# Substitutions in a nanobody against a Brevibacillus DUF2187 protein

The target is a DUF2187 domain-containing protein from Brevibacillus.

Target sequence: MKKEIGQKVKVCTDLEFMDQMITSGTVGIIEGTQKGSNGLRDYVKVKVADIQMDIPAEDFENQFSYVTEQKDKNGKG

Starting nanobody, numbered sequentially along the chain: QLQLVESGGGLVQAGGSMRLSCAASRNIASYKAGWHRQAPGKQRELVAKIDGTSTSYADSVKGRFTISRDNTKNTVYLQMNSLKVEDTAVYYCAAFDPSQKVFYWGQGTQVTVSS

In silico complex, binder last:
Amino acid sequence: MKKEIGQKVKVCTDLEFMDQMITSGTVGIIEGTQKGSNGLRDYVKVKVADIQMDIPAEDFENQFSYVTEQKDKNGKG
Amino acid sequence: QLQLVESGGGLVQAGGSMRLSCAASRNIASYKAGWHRQAPGKQRELVAKIDGTSTSYADSVKGRFTISRDNTKNTVYLQMNSLKVEDTAVYYCAAFDPSQKVFYWGQGTQVTVSS
């Protein structure tokens, strides 16, 4: 798993948040990470549909997939 | 940065009540806030949201759940009454800063309703 700034990802399932819906397949970009403090888990910052999402790292892995992984069978993570 | 931490989940019998808390690491009085849930094998769904004094709820929880907030404690609550087995899920707190367009997820708390 690779969480570098600029890495393209896509939403795996529809996400409803507040007054907006982000549909499955929408492409986002990793903009950074935030280290957790006081026992909290790390967060990933992803920009999708003009919205930044600060999401716990484990939750990110369940909701997003990496776009470039589908084309590069020789790439190492 | 802002972090959200849920607490108050656990095991409860059907018909029972439970109150979830979501503690924010800084002031969120001007943010929209809400609770989502995700049952095993299902998509995450919005359960309740609060924006200022305005609240709204998913049809499946209306009349049973109440969202509230205490801005002096930077905390959002979900009071869940008349719980059903189908309310079993991981519950996630969320907050949205409309001025910067930043959405924050909490880390989740498990609620299990047994018959």
């Amino acid at each position: 798993m690779k969480k570098e700034i600029g890495q393209k990802v896509k939403v795996c399932t529809d996400l409803e948040f507040m007054d907006q819906m982000i549909t499955s397949g929408t492409v986002g970009i990793i903009e950074g990470t935030q280290k957790g403090s006081n026992g909290l888990r790390d967060y990933v910052k992803v920009k999708v549909a003009d919205i930044q999402m600060d999401i716990p790292a484990e939750d990110f892995e369940n909701q997003f997939s990496y776009v470039t992984e589908q084309k590069d069978k020789n790439g190492k993570g | 940065q802002l972090q959200l931490v849920e607490s108050g989940g656990g095991l409860v019998q059907a018909g029972g009540s439970m109150r979830l808390s979501c503690a924010a690491s800084r002031n969120i009085a001007s943010y929209k806030a809400g609770w989502h849930r995700q049952a095993p094998g299902k998509q995450r769904e919005l359960v309740a949201k609060i924006d200022g004094t305005s609240t709204s709820y998913a049809d499946s929880v209306k009349g049973r759940f109440t969202i509230s907030r205490d801005n002096t404690k930077n905390t959002v609550y979900l009071q869940m009454n008349s719980l059903k087995v189908e309310d079993t899920a991981v519950y996630y707190c969320a907050a949205f800063d409309p001025s910067q367009k930043v959405f924050y997820w909490g880390q989740g708390t498990q609620v299990t309703v047994s018959s």

All structures and binding outcomes here are computational estimates, and none has been measured.

## Step 1: K32H and G34R

What happens when the nanobody's CDR1 takes histidine at 32 and arginine at 34?

Result: The pair comes out behind the starting design in the prediction. Originally, K32 forms a salt bridge with target D19, and G34 grazes target M18. The variant cannot be placed reliably on the target. Arginine may crowd that loop, but neither substitution is tested alone. The starting design remains the template, the best variant so far.

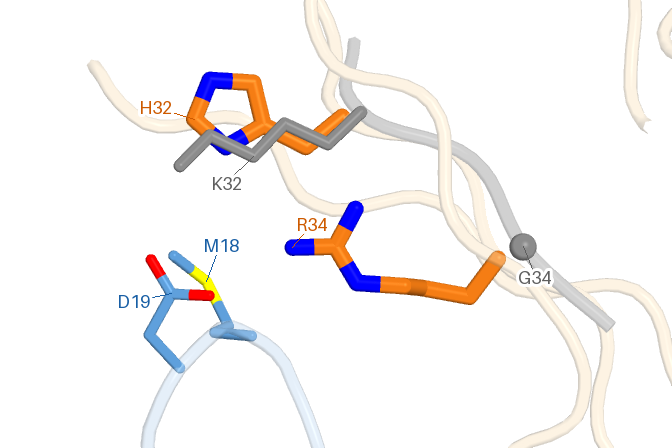
K32H and G34R near target M18 and D19, with old side chains gray, new ones orange and target residues blue. These views use one predicted model apiece and draw its polar contacts as dashes; only those that persist from model to model count as bonds in the text.

## Step 2: Y104K

How does lysine compare with tyrosine at CDR3 position 104?

Result: Y104K is predicted to be highly advantageous and joins the template. Tyrosine simply rests against target D54. Lysine keeps that contact, adds a salt bridge to it, hydrogen-bonds to target Q34 and lies against target Y43. A long side chain with a positive tip appears well matched to this acidic, polar patch of strands.

Nearby, binder W105 and Q107 gain backbone hydrogen bonds to target Y43 and R41 respectively, while binder Q3 loses its packing and binder H36 its hydrogen bond to target E16.

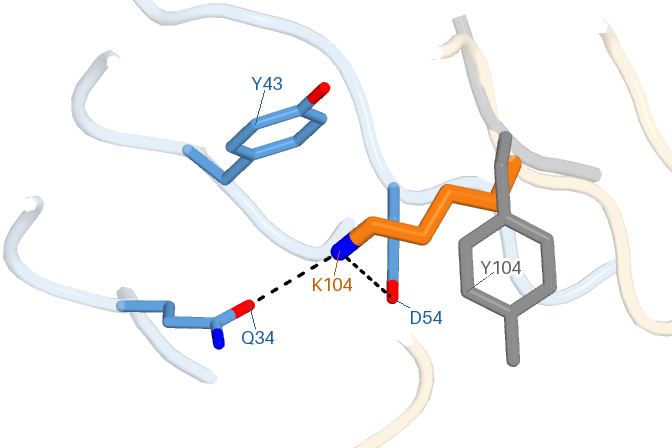
Y104K with target Q34, Y43 and D54.

## Step 3: F103R

What does arginine do in place of the neighbouring CDR3 phenylalanine?

Result: F103R falls far behind the template in the prediction. F103 sits against target F17 and M53, while its backbone pairs with target Q52 and D54 like a strand in a sheet. With arginine, no dependable complex emerges, probably because a charged group is costly to bury against these nonpolar side chains.

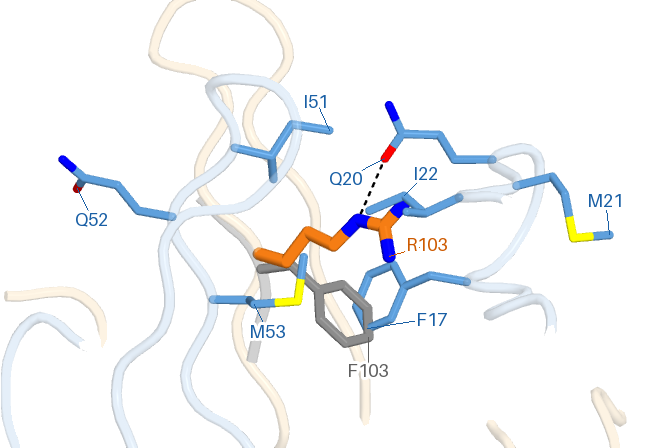
F103R among target residues including F17, I51, Q52 and M53.

## Step 4: K32N

What if CDR1 lysine 32 becomes a short, neutral asparagine?

Result: K32N comes out ahead in the prediction and is carried forward. The salt bridge with target D19 disappears, leaving asparagine only a glancing contact with target M18. These contacts do not explain the gain, though they suggest that this salt bridge is dispensable.

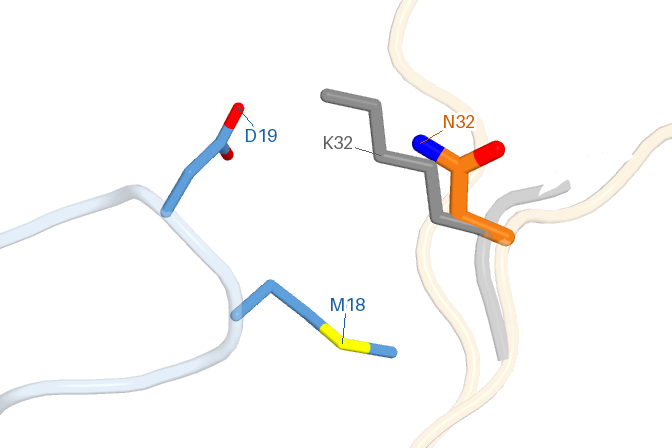
K32N beside target M18 and D19.

## Step 5: K49F and F103Y

How do phenylalanine at CDR2 position 49 and tyrosine at CDR3 position 103 fare together?

Result: They are predicted to be very damaging. In the template, K49 skims target M18 and D19, and F103 meets target F17 and M53. The variant's binding mode is uncertain. Tyrosine's hydroxyl may fit poorly in that nonpolar site, or a ring at 49 may obstruct the target loop.

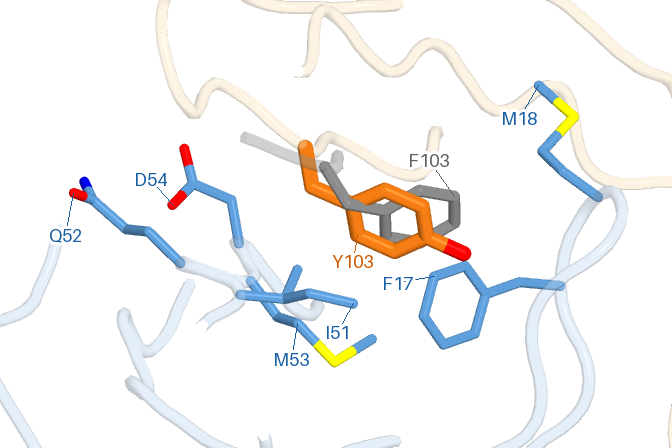
F103Y, laid onto the template's pose, near target F17, M18 and I51 to D54.

## Step 6: N32D and F96R

What follows from an acid at CDR1 position 32 and a base at CDR3 position 96?

Result: The prediction puts this pair far behind. Before the change, N32 lightly touches target M18 and F96 leans on target Q20; afterwards, the model finds no convincing arrangement. Both charges would lie near the same partly nonpolar loop, where aspartate might also repel target D19, but this step cannot separate their effects.

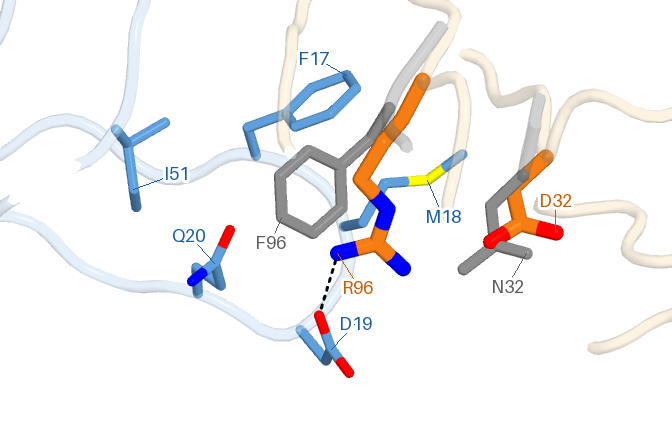
N32D and F96R with target F17, M18, D19, Q20 and I51.

## Step 7: A33L and K49V

What is the effect of leucine at CDR1 position 33 with valine at CDR2 position 49?

Result: The combination is computed to be strongly damaging. A33 has only marginal contact with target M18, as K49 does with target M18 and D19, yet the variant has no trustworthy placement. Such slight contacts do not account for the loss. The substitutions might instead disturb the nanobody's own packing.

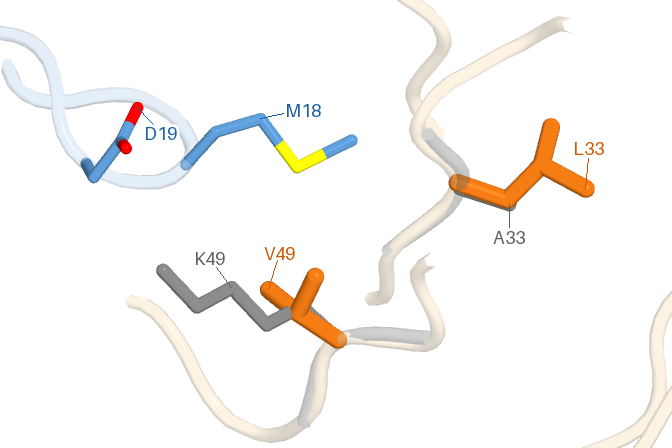
A33L and K49V, overlaid on the template's pose, beside target M18 and D19.

## Step 8: F103Q

How does a polar but uncharged glutamine behave at CDR3 position 103?

Result: F103Q comes out far behind in the prediction. Like phenylalanine, glutamine touches target F17 and M53 and pairs its backbone with target Q52 and D54. Elsewhere, binder W105 and Q107 lose their backbone hydrogen bonds to target Y43 and R41, although other contacts appear. An amide is probably a poor partner for these hydrophobic neighbours, even when it reaches them.

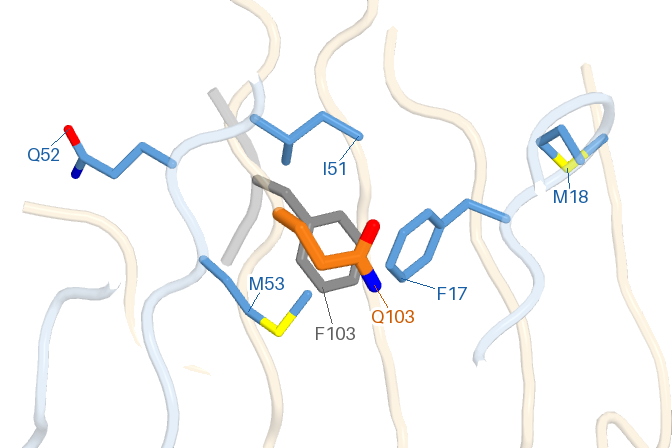
F103Q with target F17, M18, I51, Q52 and M53.

## Step 9: G34V and K104N

What happens with valine at CDR1 position 34 and asparagine at CDR3 position 104?

Result: Together they are predicted to be very damaging. Valine makes fuller contact with target M18 than glycine does. Asparagine still touches target D54, but lacks lysine's salt bridge and its contacts with target Q34 and Y43. Binder R44 also loses its salt bridge with target D59. The missing charge pairs are a plausible cause, though valine may contribute.

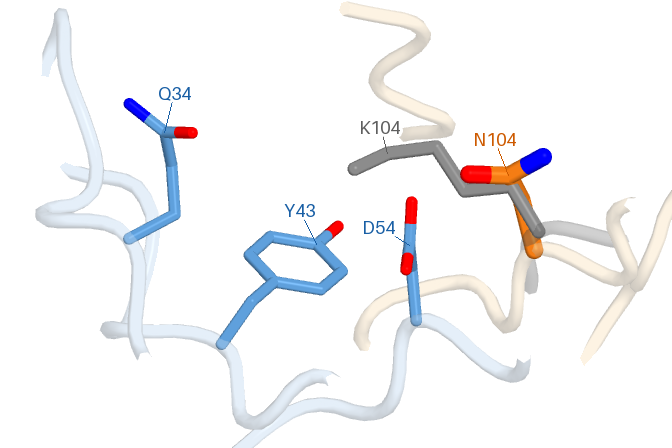
K104N with target Q34, Y43 and D54.

## Step 10: F96P and K101N

How does CDR3 respond to proline at 96 and asparagine at 101?

Result: This variant lands far behind in the prediction. The template's F96 contacts target Q20, while K101 forms a salt bridge with target D50, lies along target I51 and pairs its backbone with target Q52. The new complex is too uncertain to interpret. Proline could reshape CDR3 and asparagine cannot supply the charge, so either may be responsible.

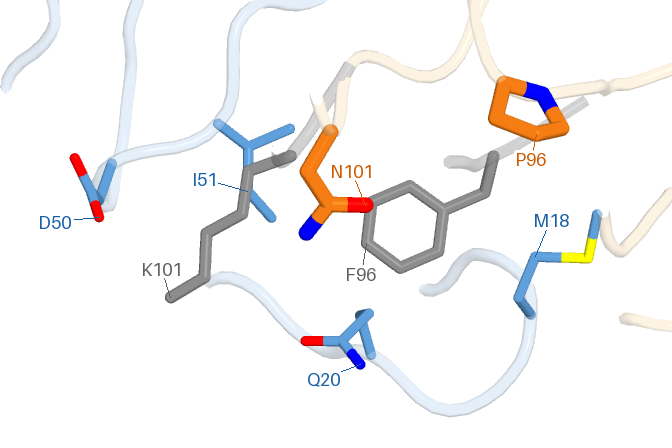
F96P and K101N, laid onto the template's pose, with target M18, Q20, D50 and I51.

## Step 11: F96R

What does arginine at CDR3 position 96 do by itself?

Result: F96R alone is predicted to be severely damaging. It replaces the ring that rests on target Q20, and the nanobody no longer settles into a clear position. With target F17, M18 and I51 nearby, this site probably prefers a hydrophobic side chain. F96R could therefore suffice to explain step 6, leaving the effect of N32D unknown.

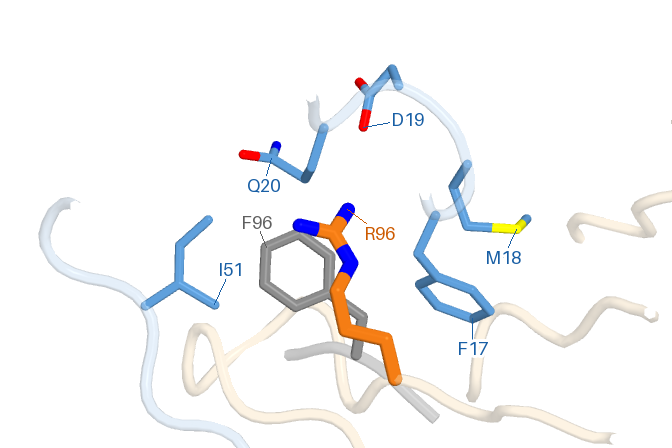
F96R near target F17, M18, D19, Q20 and I51.

## Step 12: N32R and A94K

What if CDR1 position 32 and CDR3 position 94 both become positively charged?

Result: The pair comes out far behind in the prediction. N32 and A94 each just brush target M18, and their replacements yield no reliable complex. Long, charged side chains may be hard to accommodate together around a methionine. Since the starting design carries lysine at 32, positive charge there is unlikely to be the whole explanation.

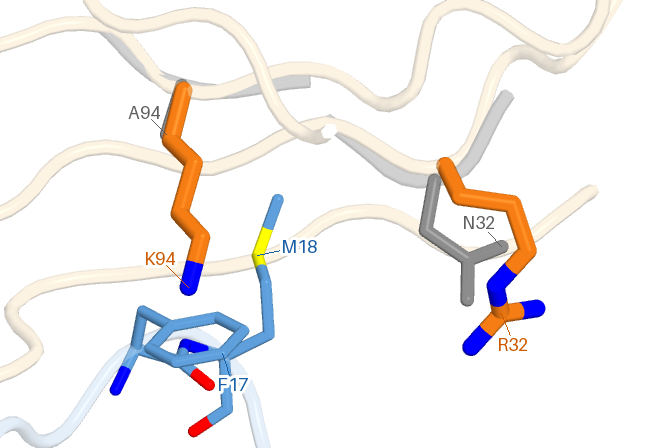
N32R and A94K, overlaid on the template's pose, near target F17 and M18.

## Step 13: K104N

How does asparagine at CDR3 position 104 fare alone?

Result: K104N is predicted to be highly damaging. The template's lysine engages target Q34, Y43 and D54, whereas this variant's contacts cannot be assigned with confidence. Asparagine has neither the reach nor the charge of lysine, which likely matters here. The loss in step 9 thus need not depend on G34V.

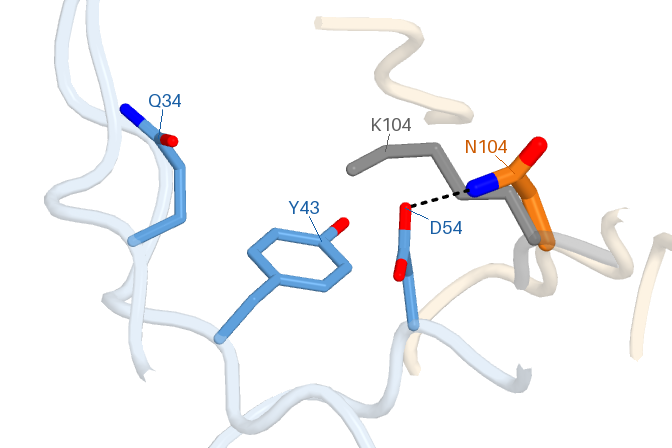
K104N beside target Q34, Y43 and D54.

## Step 14: N32P and G34A

What comes of proline at 32 and alanine at 34 in CDR1?

Result: The prediction places this variant far behind the template. Both original residues only graze target M18, and the variant's placement is unresolved, so contacts offer little explanation. Adding proline and removing glycine both restrict the backbone, which may exclude a shape that CDR1 needs.

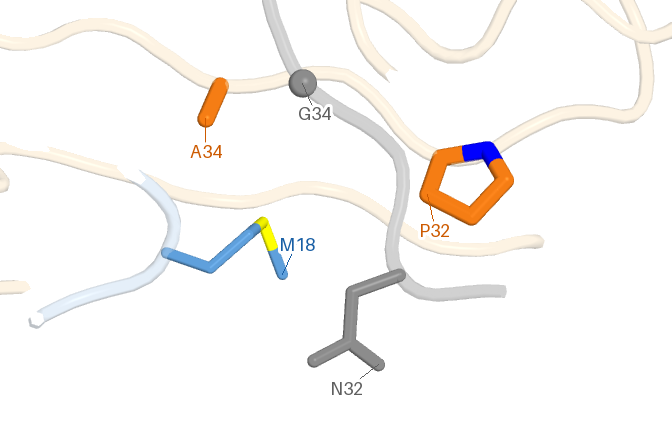
N32P and G34A next to target M18.

## Step 15: K101R and K104Y

What happens when CDR3 takes arginine at 101 and returns to tyrosine at 104?

Result: These substitutions are predicted to be very damaging. Arginine keeps the backbone pairing with target Q52 but, despite its charge, loses the salt bridge with target D50 and the contact with target I51. Tyrosine retains only packing against target D54. Step 2 suggests that the tyrosine is costly; arginine's share is not isolated.

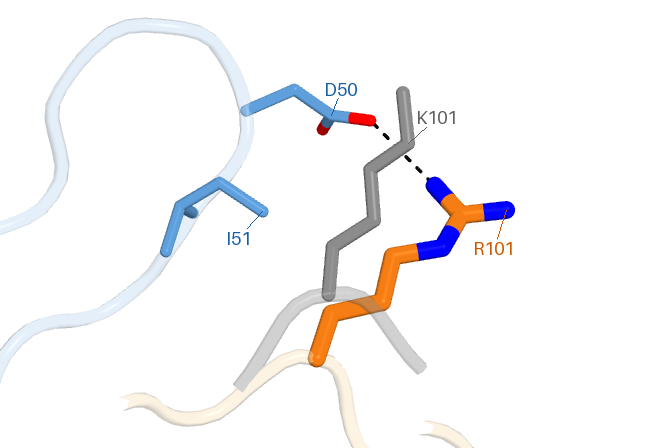
K101R with target D50 and I51.

## Step 16: V102H and F103L

How do histidine at 102 and leucine at 103 work in CDR3?

Result: The pair comes out ahead in the prediction and becomes the template. Valine scarcely reaches target Q52, whereas histidine rests against it and hydrogen-bonds to target D54. Leucine preserves phenylalanine's contacts with target F17 and M53, along with the backbone pairing. Binder H36 and K49 also gain hydrogen bonds to the backbone of target E16 and M18 respectively.

Adjacent side chains in a strand point opposite ways, so the pair plausibly serves a polar face and a nonpolar face at once. Neither substitution can be credited alone.

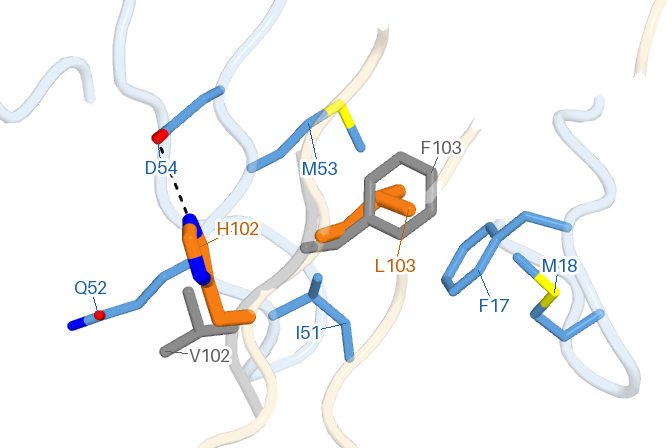
V102H and F103L with target F17, M18 and I51 to D54.

## Step 17: G34F

What does a phenylalanine ring do in place of CDR1 glycine 34?

Result: G34F is predicted to be damaging and is not kept. Glycine hardly meets target M18, while phenylalanine presses against both target F17 and M18. The added contact does not explain the decline; the ring may introduce crowding or strain that outweighs it.

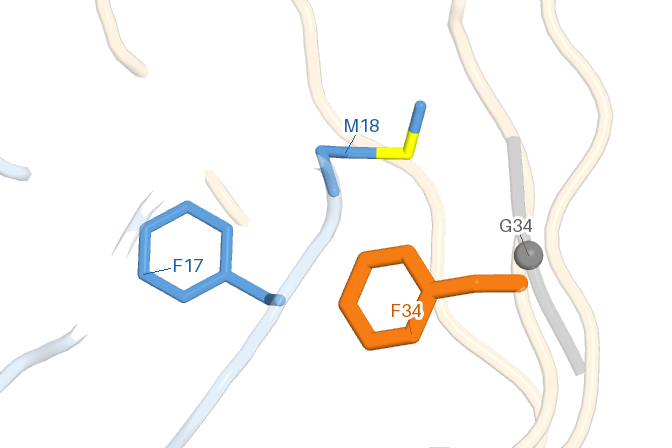
G34F beside target F17 and M18.

## Step 18: N32K

What happens if CDR1 position 32 returns to lysine in this template?

Result: N32K is predicted to be tolerated, coming out about level, and the template keeps asparagine. Both residues lie against target M18, and lysine does not recover its earlier salt bridge with target D19. Asparagine's advantage in step 4 therefore seems to depend on the surrounding sequence.

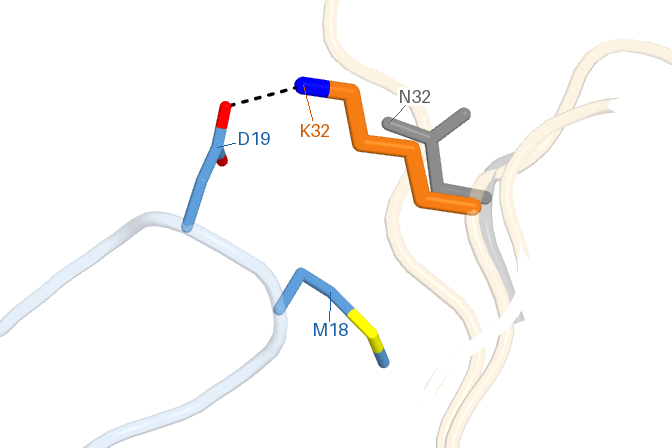
N32K with target M18 and D19.

## Which design ranks highest?

The template from step 16 is the best overall and comes out far ahead of the starting design in the prediction. It carries K32N, V102H, F103L and Y104K, and its interface is modelled with confidence.

Final sequence: QLQLVESGGGLVQAGGSMRLSCAASRNIASYNAGWHRQAPGKQRELVAKIDGTSTSYADSVKGRFTISRDNTKNTVYLQMNSLKVEDTAVYYCAAFDPSQKHLKWGQGTQVTVSS

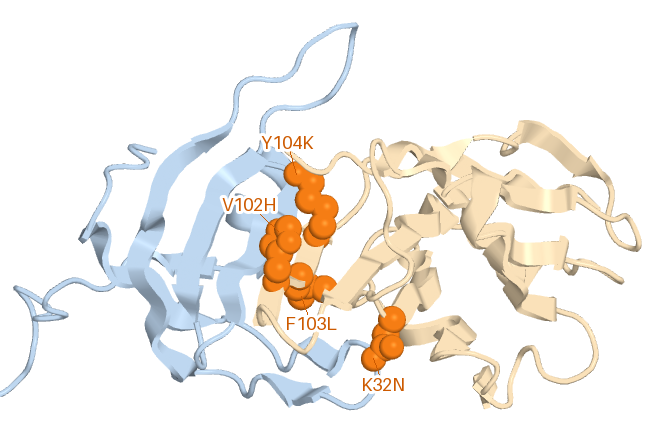
The whole final complex, with the target pale blue, the nanobody pale orange and side chains that differ from the start as orange spheres.

## What does this target want from a binder?

The predictions favor a binder segment, positions 101 to 105, that pairs its backbone with the target strand at Q52 and D54. Along it, they favor lysine at 104 to reach target D54, Q34 and Y43, and hydrophobic leucine or phenylalanine at 103 against target F17 and M53. The best design also has H102 bonded to target D54 and K101 paired with target D50, though neither position is varied alone.

Binder F96 covers target F17, M18 and I51 in the final model. Unvaried framework residues extend the interface, with W105 against target L15, M53 and I55, and R44 paired with target D59. Beside target M18, the predictions favor glycine at binder position 34 and, in the final setting, accept asparagine or lysine at 32.

They disfavor arginine at binder position 96, arginine or glutamine at 103, asparagine or tyrosine at 104, and a bulky ring at 34, even though that ring adds contact with the target.